Target, the phosphorelay protein LuxU from Vibrio vulnificus: MELLNQKKIASLTEEIGADNVPVLLEIFLSELESYLKVLCDATYSDKLVYLKDISHALKSSAASFGADALCHFAVEIDTRAKEGDALDETQDVVAMIDRLHQTQQAYLSWQANGF

Starting binder, a nanobody (VHH): EVQLVESGGGLVQPGGSLTLSCAASGSISGIYGEAWYRQAPGKKRELVAGIARDGSTIYMDSVKGRFTISRDNAKNSVYLQMNSLRAEDTAVYYCAAFLQDDSIKLYWGQGTLVTVSS

Computed backbone of the complex, before any changes:
Amino acid sequence: MELLNQKKIASLTEEIGADNVPVLLEIFLSELESYLKVLCDATYSDKLVYLKDISHALKSSAASFGADALCHFAVEIDTRAKEGDALDETQDVVAMIDRLHQTQQAYLSWQANGF
Amino acid sequence: EVQLVESGGGLVQPGGSLTLSCAASGSISGIYGEAWYRQAPGKKRELVAGIARDGSTIYMDSVKGRFTISRDNAKNSVYLQMNSLRAEDTAVYYCAAFLQDDSIKLYWGQGTLVTVSS
Repeated sequence: MELLNQKKIASLTEEIGADNVPVLLEIFLSELESYLKVLCDATYSDKLVYLKDISHALKSSAASFGADALCHFAVEIDTRAKEGDALDETQDVVAMIDRLHQTQQAYLSWQANGF
Repeated sequence: EVQLVESGGGLVQPGGSLTLSCAASGSISGIYGEAWYRQAPGKKRELVAGIARDGSTIYMDSVKGRFTISRDNAKNSVYLQMNSLRAEDTAVYYCAAFLQDDSIKLYWGQGTLVTVSS
């Protein structure tokens, strides 16, 4: 599963115009940074509840932006939560942190080199 | 379909303040983010500030500390509080919304003129 889907990014460009894609991506990256700040905060309680909430939100936003690897992981977590499967703070929260970070870096690299 | 209506533009002296409003109506449940843009005469349209669904904000450097974007979900409205206004802030200000449906679409308001002049 790709970190970034180039066909979906091209589709965004056709729909909203090349000048506006960077603005939309900055808004999306701000959302990802907000999630990282909470998940990385050692004083935050209920990280598993937060993980469930953001995974539900990310299913649609990550899909729209072509963040396929992030979207696939968010769907997996959301499905496990709905089926009552246990989530693990050590494994699942850390895995989401890594995927969010990888996705941010992929977009930043794409912006620097893909224009 | 989404409609965006700006208000609050006008003439103001340098150093003054102005609050712009943008009311959204129509199929608004899919709005992912909103932004304010501006276009000065003879210039390209540029981002001023943006706000994501989760409340996260972005600002262009020249307005940081002077402008604040905010949203009132109960009123389906986005605001731009502009303080310490300067002549270079003179522009038509546009509200924009990124609507998330099957794909992302961009909707624009008609614009509101802000003139900063002594």

The site is a helical surface of LuxU where Leu12, Ile16, Val23, Leu24, Ile27, Phe28 and Phe65 form a hydrophobic patch. Beside them lie polar target residues, including Glu15, Asn20, Glu26, Glu31 and several serines. The nanobody meets this surface with all three CDR loops and with framework residues Tyr37 and Leu47. Numbering runs sequentially along each chain and follows no antibody scheme. All structures and outcomes here are computed predictions, with no affinity measurements behind them. Each candidate is built on the current lead, initially the starting nanobody, and compared with it.

The first candidate combines Ser56Ala in CDR2 with Gln100Met in CDR3. Ser56 rests against target Ser30, while Gln100 hydrogen-bonds to target Ser60 and Ser64. The pair is predicted to stabilize the complex, and both swaps are carried forward. Ala56 only grazes the target, and Met100 lies against target Ser60 and Ser61. A nonpolar side chain may fill this spot at a lower cost in shedding water than an amide, although neither swap is tested alone.

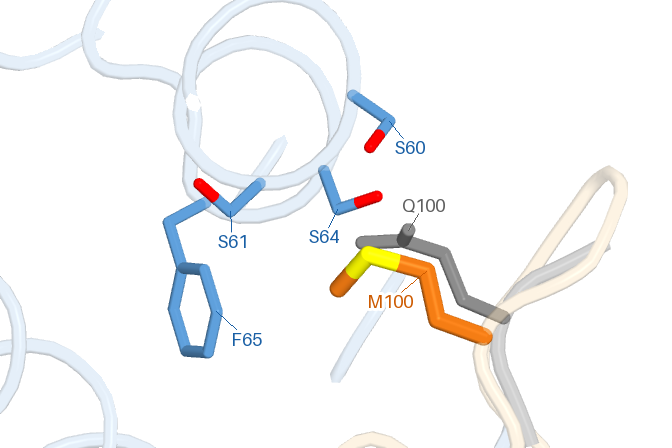
Gln100Met, with the old side chain in gray, the new one in orange, and target Ser60, Ser61, Ser64 and Phe65 in blue. In every panel, a dashed line is a polar contact in that particular model; some don't hold up in repeat predictions, and the text doesn't count them.

Asp54Ser changes a CDR2 residue that hydrogen-bonds to target Ser34. Predicted stability is essentially unchanged, and the current lead stays. Ser54 gives up that bond and touches target Tyr35, while binder Arg53 gains a hydrogen bond to target Ser60. The gains and losses plausibly cancel, and removing the negative charge does not appear sufficient to help.

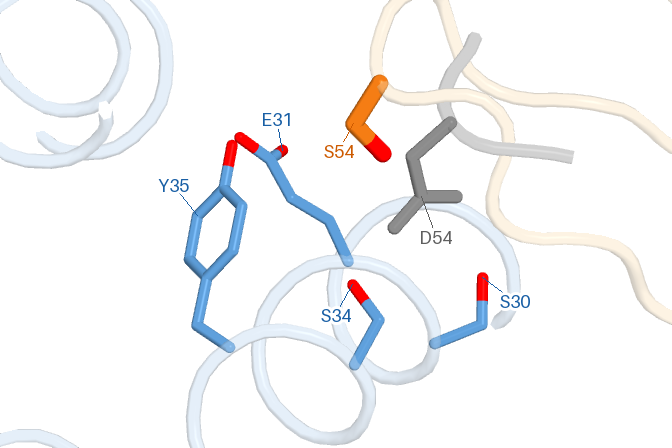
Asp54Ser beside target Ser30, Glu31, Ser34 and Tyr35.

The next candidate carries Ala52Val and Asp54Asn in CDR2 and Ser103Gly in CDR3. Ala52 and Ser103 make only glancing contact with target Ile27 and Glu15, respectively, and Asp54 bonds to target Ser34. Together the swaps are predicted to stabilize the complex greatly, and this candidate becomes the current lead. Val52 packs against target Ile27, Asn54 keeps the Ser34 bond, and Gly103 remains peripheral. Binder Tyr32 also gains packing against target Phe28 and Glu31. Fuller hydrophobic contact and an uncharged hydrogen-bonding group near Glu31 could both contribute, but their effects are not separated.

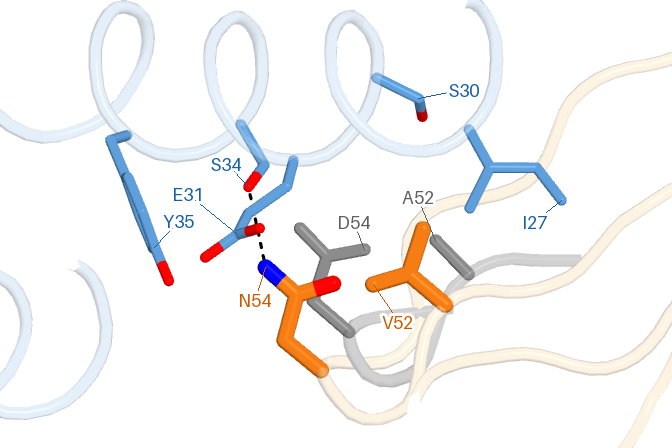
Asp54Asn and Ala52Val with target Ile27, Ser30, Glu31, Ser34 and Tyr35.

Tyr32Ile replaces a CDR1 ring that contacts target Leu24, Ile27, Phe28, Ser61 and Phe65 and both touches and hydrogen-bonds to target Glu31. This single swap is predicted to destabilize the complex severely and is dropped. Ile32 reaches only Ile27, the nanobody shifts, and binder Arg53 and Asn54 lose their bonds to target Ser60 and Ser34. A short, branched side chain apparently cannot fill the space through which tyrosine anchors the binder.

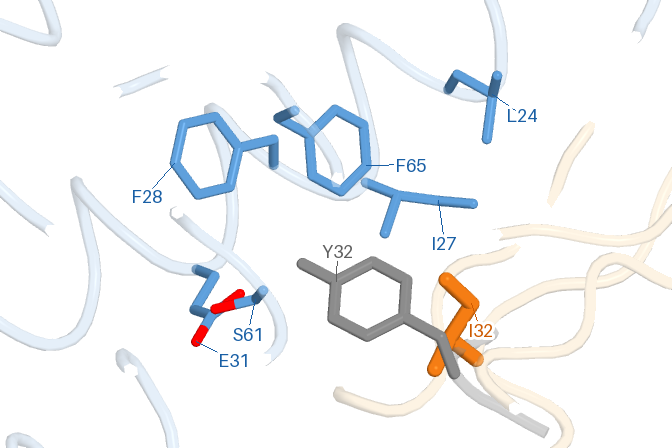
Tyr32Ile among target Leu24, Ile27, Phe28, Glu31, Ser61 and Phe65.

Thr57Ser in CDR2 comes with Met100Ser and Leu106Met in CDR3. The Thr57 backbone bonds to target Ser30, Met100 covers target Ser60 and Ser61, and Leu106 meets target Ile16 and Asn20. Strong destabilization is predicted, so the current lead is retained. Ser57 has no persistent contact, Ser100 bonds to target Ser64, and Met106 keeps the partners of the leucine. Binder Phe98 loses contact with target Ile16 and Val23. Reduced nonpolar packing by CDR3 may outweigh the new polar contact, though no single swap can be blamed.

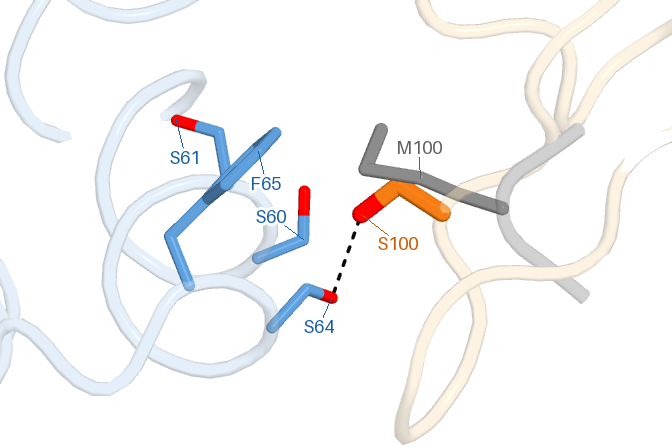
Met100Ser near target Ser60, Ser61, Ser64 and Phe65.

Another candidate joins Ile58Phe in CDR2 to Met100Leu and Gly103Ser. Ile58 lies on target Glu26 and Ile27, Met100 lies on target Ser60 and Ser61, and Gly103 skims target Glu15. The complex is predicted to be about as stable as before, and the swaps are not adopted. Phe58 and Ser103 keep the same neighbors, while Leu100 contacts target Ser61, Ser64 and Phe65. Barring compensation, positions 58 and 100 seem to accept other sizable hydrophobic residues, and glycine seems dispensable at 103.

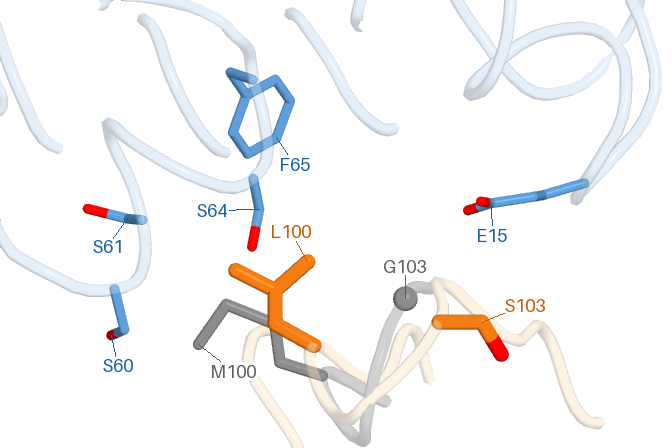
Met100Leu and Gly103Ser with target Glu15, Ser60, Ser61, Ser64 and Phe65.

Glu34Thr in CDR1 is paired with Val52Ala. Both old residues face target Ile27, which Glu34 brushes and Val52 packs against. The prediction is neutral, leaving the current lead in place. Thr34 makes no lasting contact and Ala52 hardly reaches Ile27, while binder Arg53 gains a bond to target Ser61 and binder Asn54 meets target Glu31. Valine alone therefore seems unlikely to explain the earlier large gain, unless Glu34Thr offsets its removal.

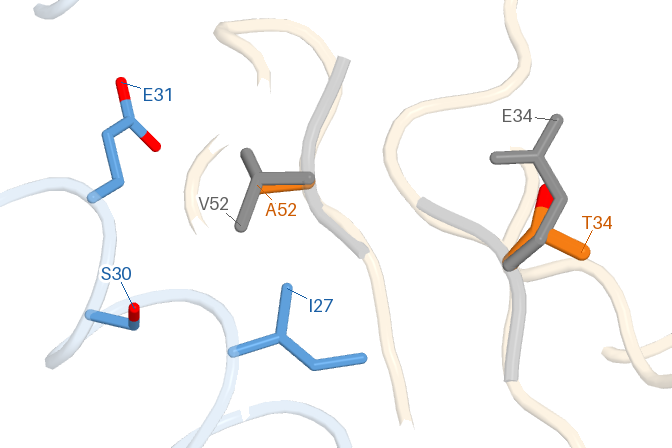
Val52Ala and Glu34Thr with target Ile27, Ser30 and Glu31.

Tyr32Ile is next combined with Ala56Leu and Ile58Phe. Tyr32 spans the hydrophobic patch and bonds to target Glu31, Ala56 touches target Ser30, and Ile58 contacts target Glu26 and Ile27. This set is predicted to destabilize the complex and is set aside. Ile32 again retains only Ile27, Leu56 stays on Ser30, and Phe58 meets target Val23 and Glu26. Loss of the tyrosine is the likely cause, given its effect alone, and the larger CDR2 side chains do not appear to make up for it fully.

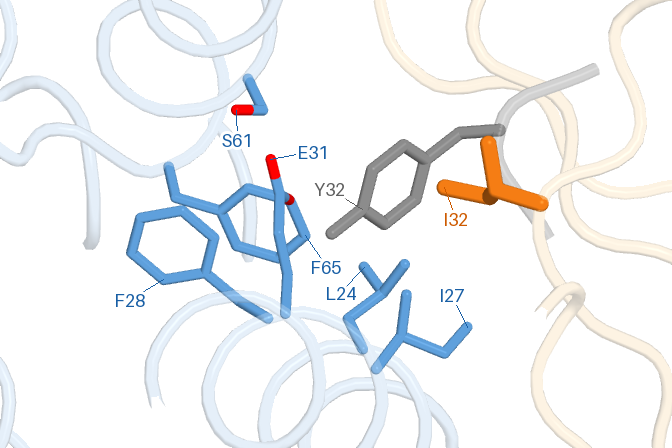
Tyr32Ile shown against target Leu24, Ile27, Phe28, Glu31, Ser61 and Phe65.

Tyr32Phe removes just the hydroxyl, the group through which this residue bonds to target Glu31. The swap is predicted to destabilize the complex, so tyrosine stays. Phe32 preserves most of the ring contacts but loses target Leu24 and the hydrogen bond, and a new salt bridge from binder Arg53 to Glu31 does not recover the loss. The penalty is milder than for isoleucine alone, suggesting that the ring and the hydroxyl each contribute.

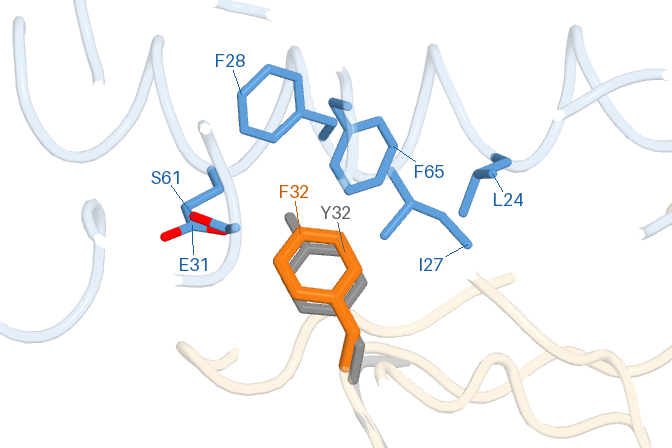
Tyr32Phe with target Glu31 and nearby Leu24, Ile27, Phe28, Ser61 and Phe65.

Ala56Gln accompanies Phe98Ile in the following candidate. Ala56 sits against target Ser30, and Phe98 in CDR3 covers target Ile16, Val23, Leu24 and Ile27. A large predicted destabilization rules the pair out. The nanobody cannot be placed reliably, so no new contacts can be described. Removing a broad aromatic surface from the hydrophobic patch is a plausible cause, but a contribution from Gln56 cannot be excluded.

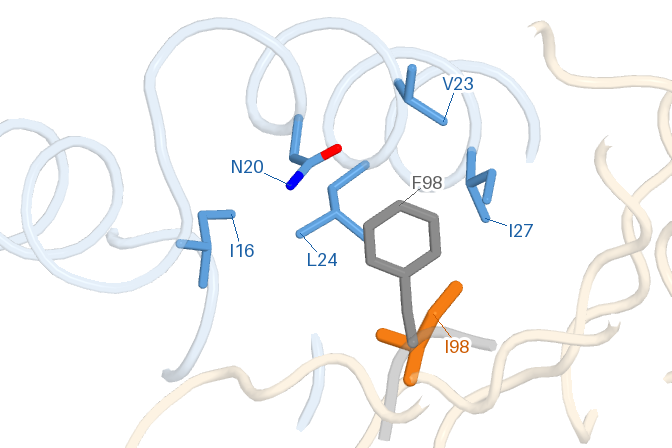
Phe98Ile with target Ile16, Asn20, Val23, Leu24 and Ile27.

Ile58His, Gly103His and Ile104Leu are introduced together. Ile58 touches target Glu26 and Ile27, and Gly103 grazes target Glu15. Ile104 in CDR3 nestles among target Leu12, Ile16, Leu24 and Phe65, with its backbone bonded to Glu15. The candidate is predicted to destabilize the complex greatly and is discarded. His58 and His103 hydrogen-bond to Glu26 and Glu15, respectively, but His58 leaves Ile27, and Leu104 keeps only Leu12 and the backbone bond. Binder Tyr32 also loses target Ile27 and Phe28. Polar bonds at the rim seem a poor exchange for hydrophobic packing, although each swap's share is unknown.

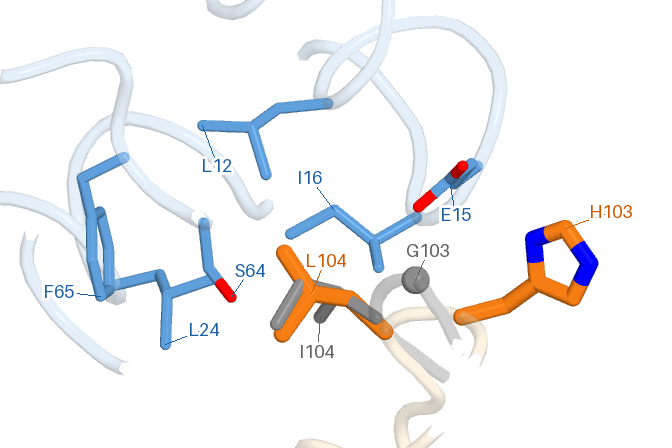
Ile104Leu and Gly103His with target Leu12, Glu15, Ile16, Leu24, Ser64 and Phe65.

Gly33Ala adds a methyl group next to binder Tyr32, at a CDR1 position with no consistent target contact. It is predicted to stabilize the complex and enters the current lead. Ala33 packs against target Ile27, although the backbone bond from binder Thr57 to target Ser30 is lost. The methyl probably fills a small gap over the patch, and alanine may also make the loop less flexible.

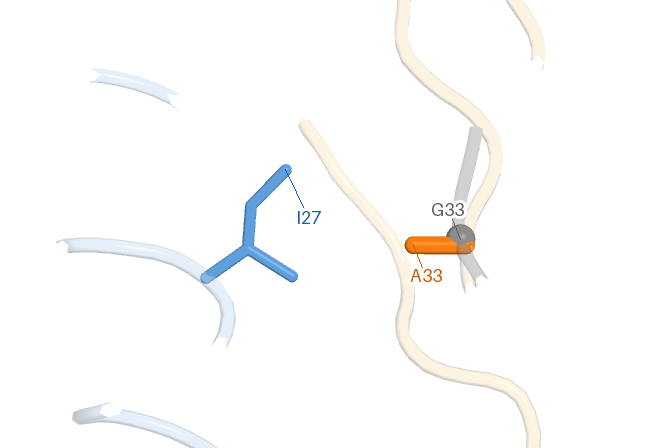
Gly33Ala beside target Ile27.

Tyr32Leu, Ala56Ser and Ile104Trp alter all three loops. Tyr32 and Ile104 both sit on the hydrophobic patch, bonding to target Glu31 and Glu15 respectively, while Ala56 lightly touches target Ser30, Glu31 and Ser34. The combination is predicted to destabilize the complex and is not kept. Leu32 contacts only target Ile27, Ser56 bonds to Ser30, and Trp104 lies on target Leu24, Ile27 and Phe65 while bonding to target Ser64. The nanobody moves, bringing framework Tyr37 and Arg45 to target Asp19. Shrinking one anchor and enlarging another may force a less favorable fit.

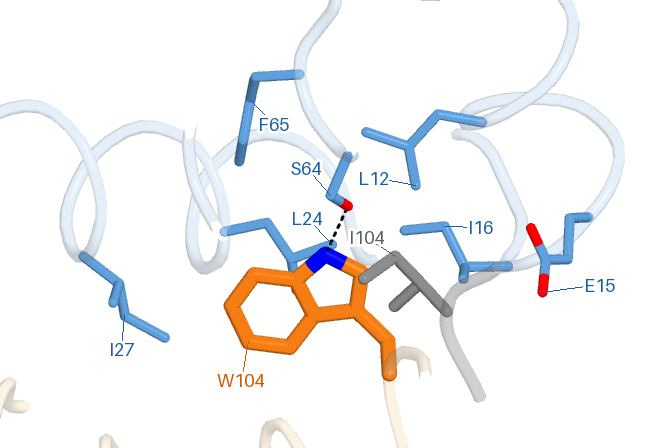
Ile104Trp among target Leu12, Glu15, Ile16, Leu24, Ile27, Ser64 and Phe65.

Ala56Gln is also tried with Ile104Tyr and Lys105Leu. Ala56 makes light contact around target Ser30, Ile104 packs against target Leu12, Ile16, Leu24 and Phe65, and its CDR3 neighbor Lys105 just reaches Ile16. These swaps are predicted to destabilize the complex severely, and the current lead stands. No reliable binding geometry emerges, so contacts cannot explain the result. Tyrosine may fit poorly in place of Ile104, but Gln56 is common to both candidates that cannot be placed.

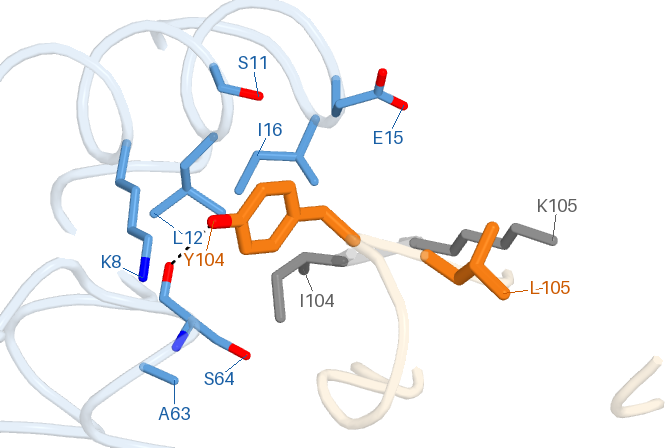
Ile104Tyr and Lys105Leu with target Lys8, Ser11, Leu12, Glu15, Ile16, Ala63 and Ser64.

The best design overall is the Gly33Ala candidate, which also carries Ala52Val, Asp54Asn, Ser56Ala, Gln100Met and Ser103Gly. Its interface is modelled with confidence, and its complex is predicted to be far more stable than the starting one.

Its sequence is: EVQLVESGGGLVQPGGSLTLSCAASGSISGIYAEAWYRQAPGKKRELVAGIVRNGATIYMDSVKGRFTISRDNAKNSVYLQMNSLRAEDTAVYYCAAFLMDDGIKLYWGQGTLVTVSS

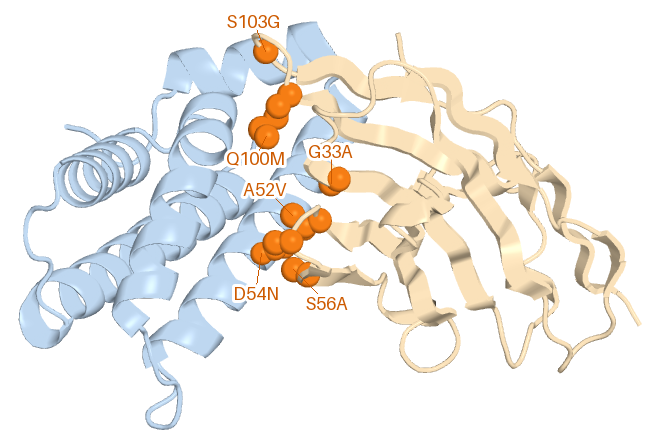
The whole final complex, with LuxU in pale blue, the nanobody in pale orange, and side chains that differ from the start as orange spheres.

Against LuxU, the predictions favor a binder that covers the hydrophobic patch closely. The clearest preference is for tyrosine at binder position 32, with its ring on the patch and its hydroxyl at target Glu31, and for alanine over glycine at 33, against target Ile27. Binder Phe98 and Ile104 appear to carry much of the remaining packing, favoring an aromatic ring and a beta-branched aliphatic side chain, although neither is changed alone. Sizable nonpolar residues suit binder positions 58 and 100. The best design also has a neutral amide at 54 bonding to target Ser34 and small residues at 52, 56 and 103, none of them individually shown to be necessary. The predictions disfavor replacing Tyr32, along with combinations that shrink Phe98, reshape Ile104, place glutamine at 56, or trade hydrophobic packing for hydrogen bonds at the edge of the site.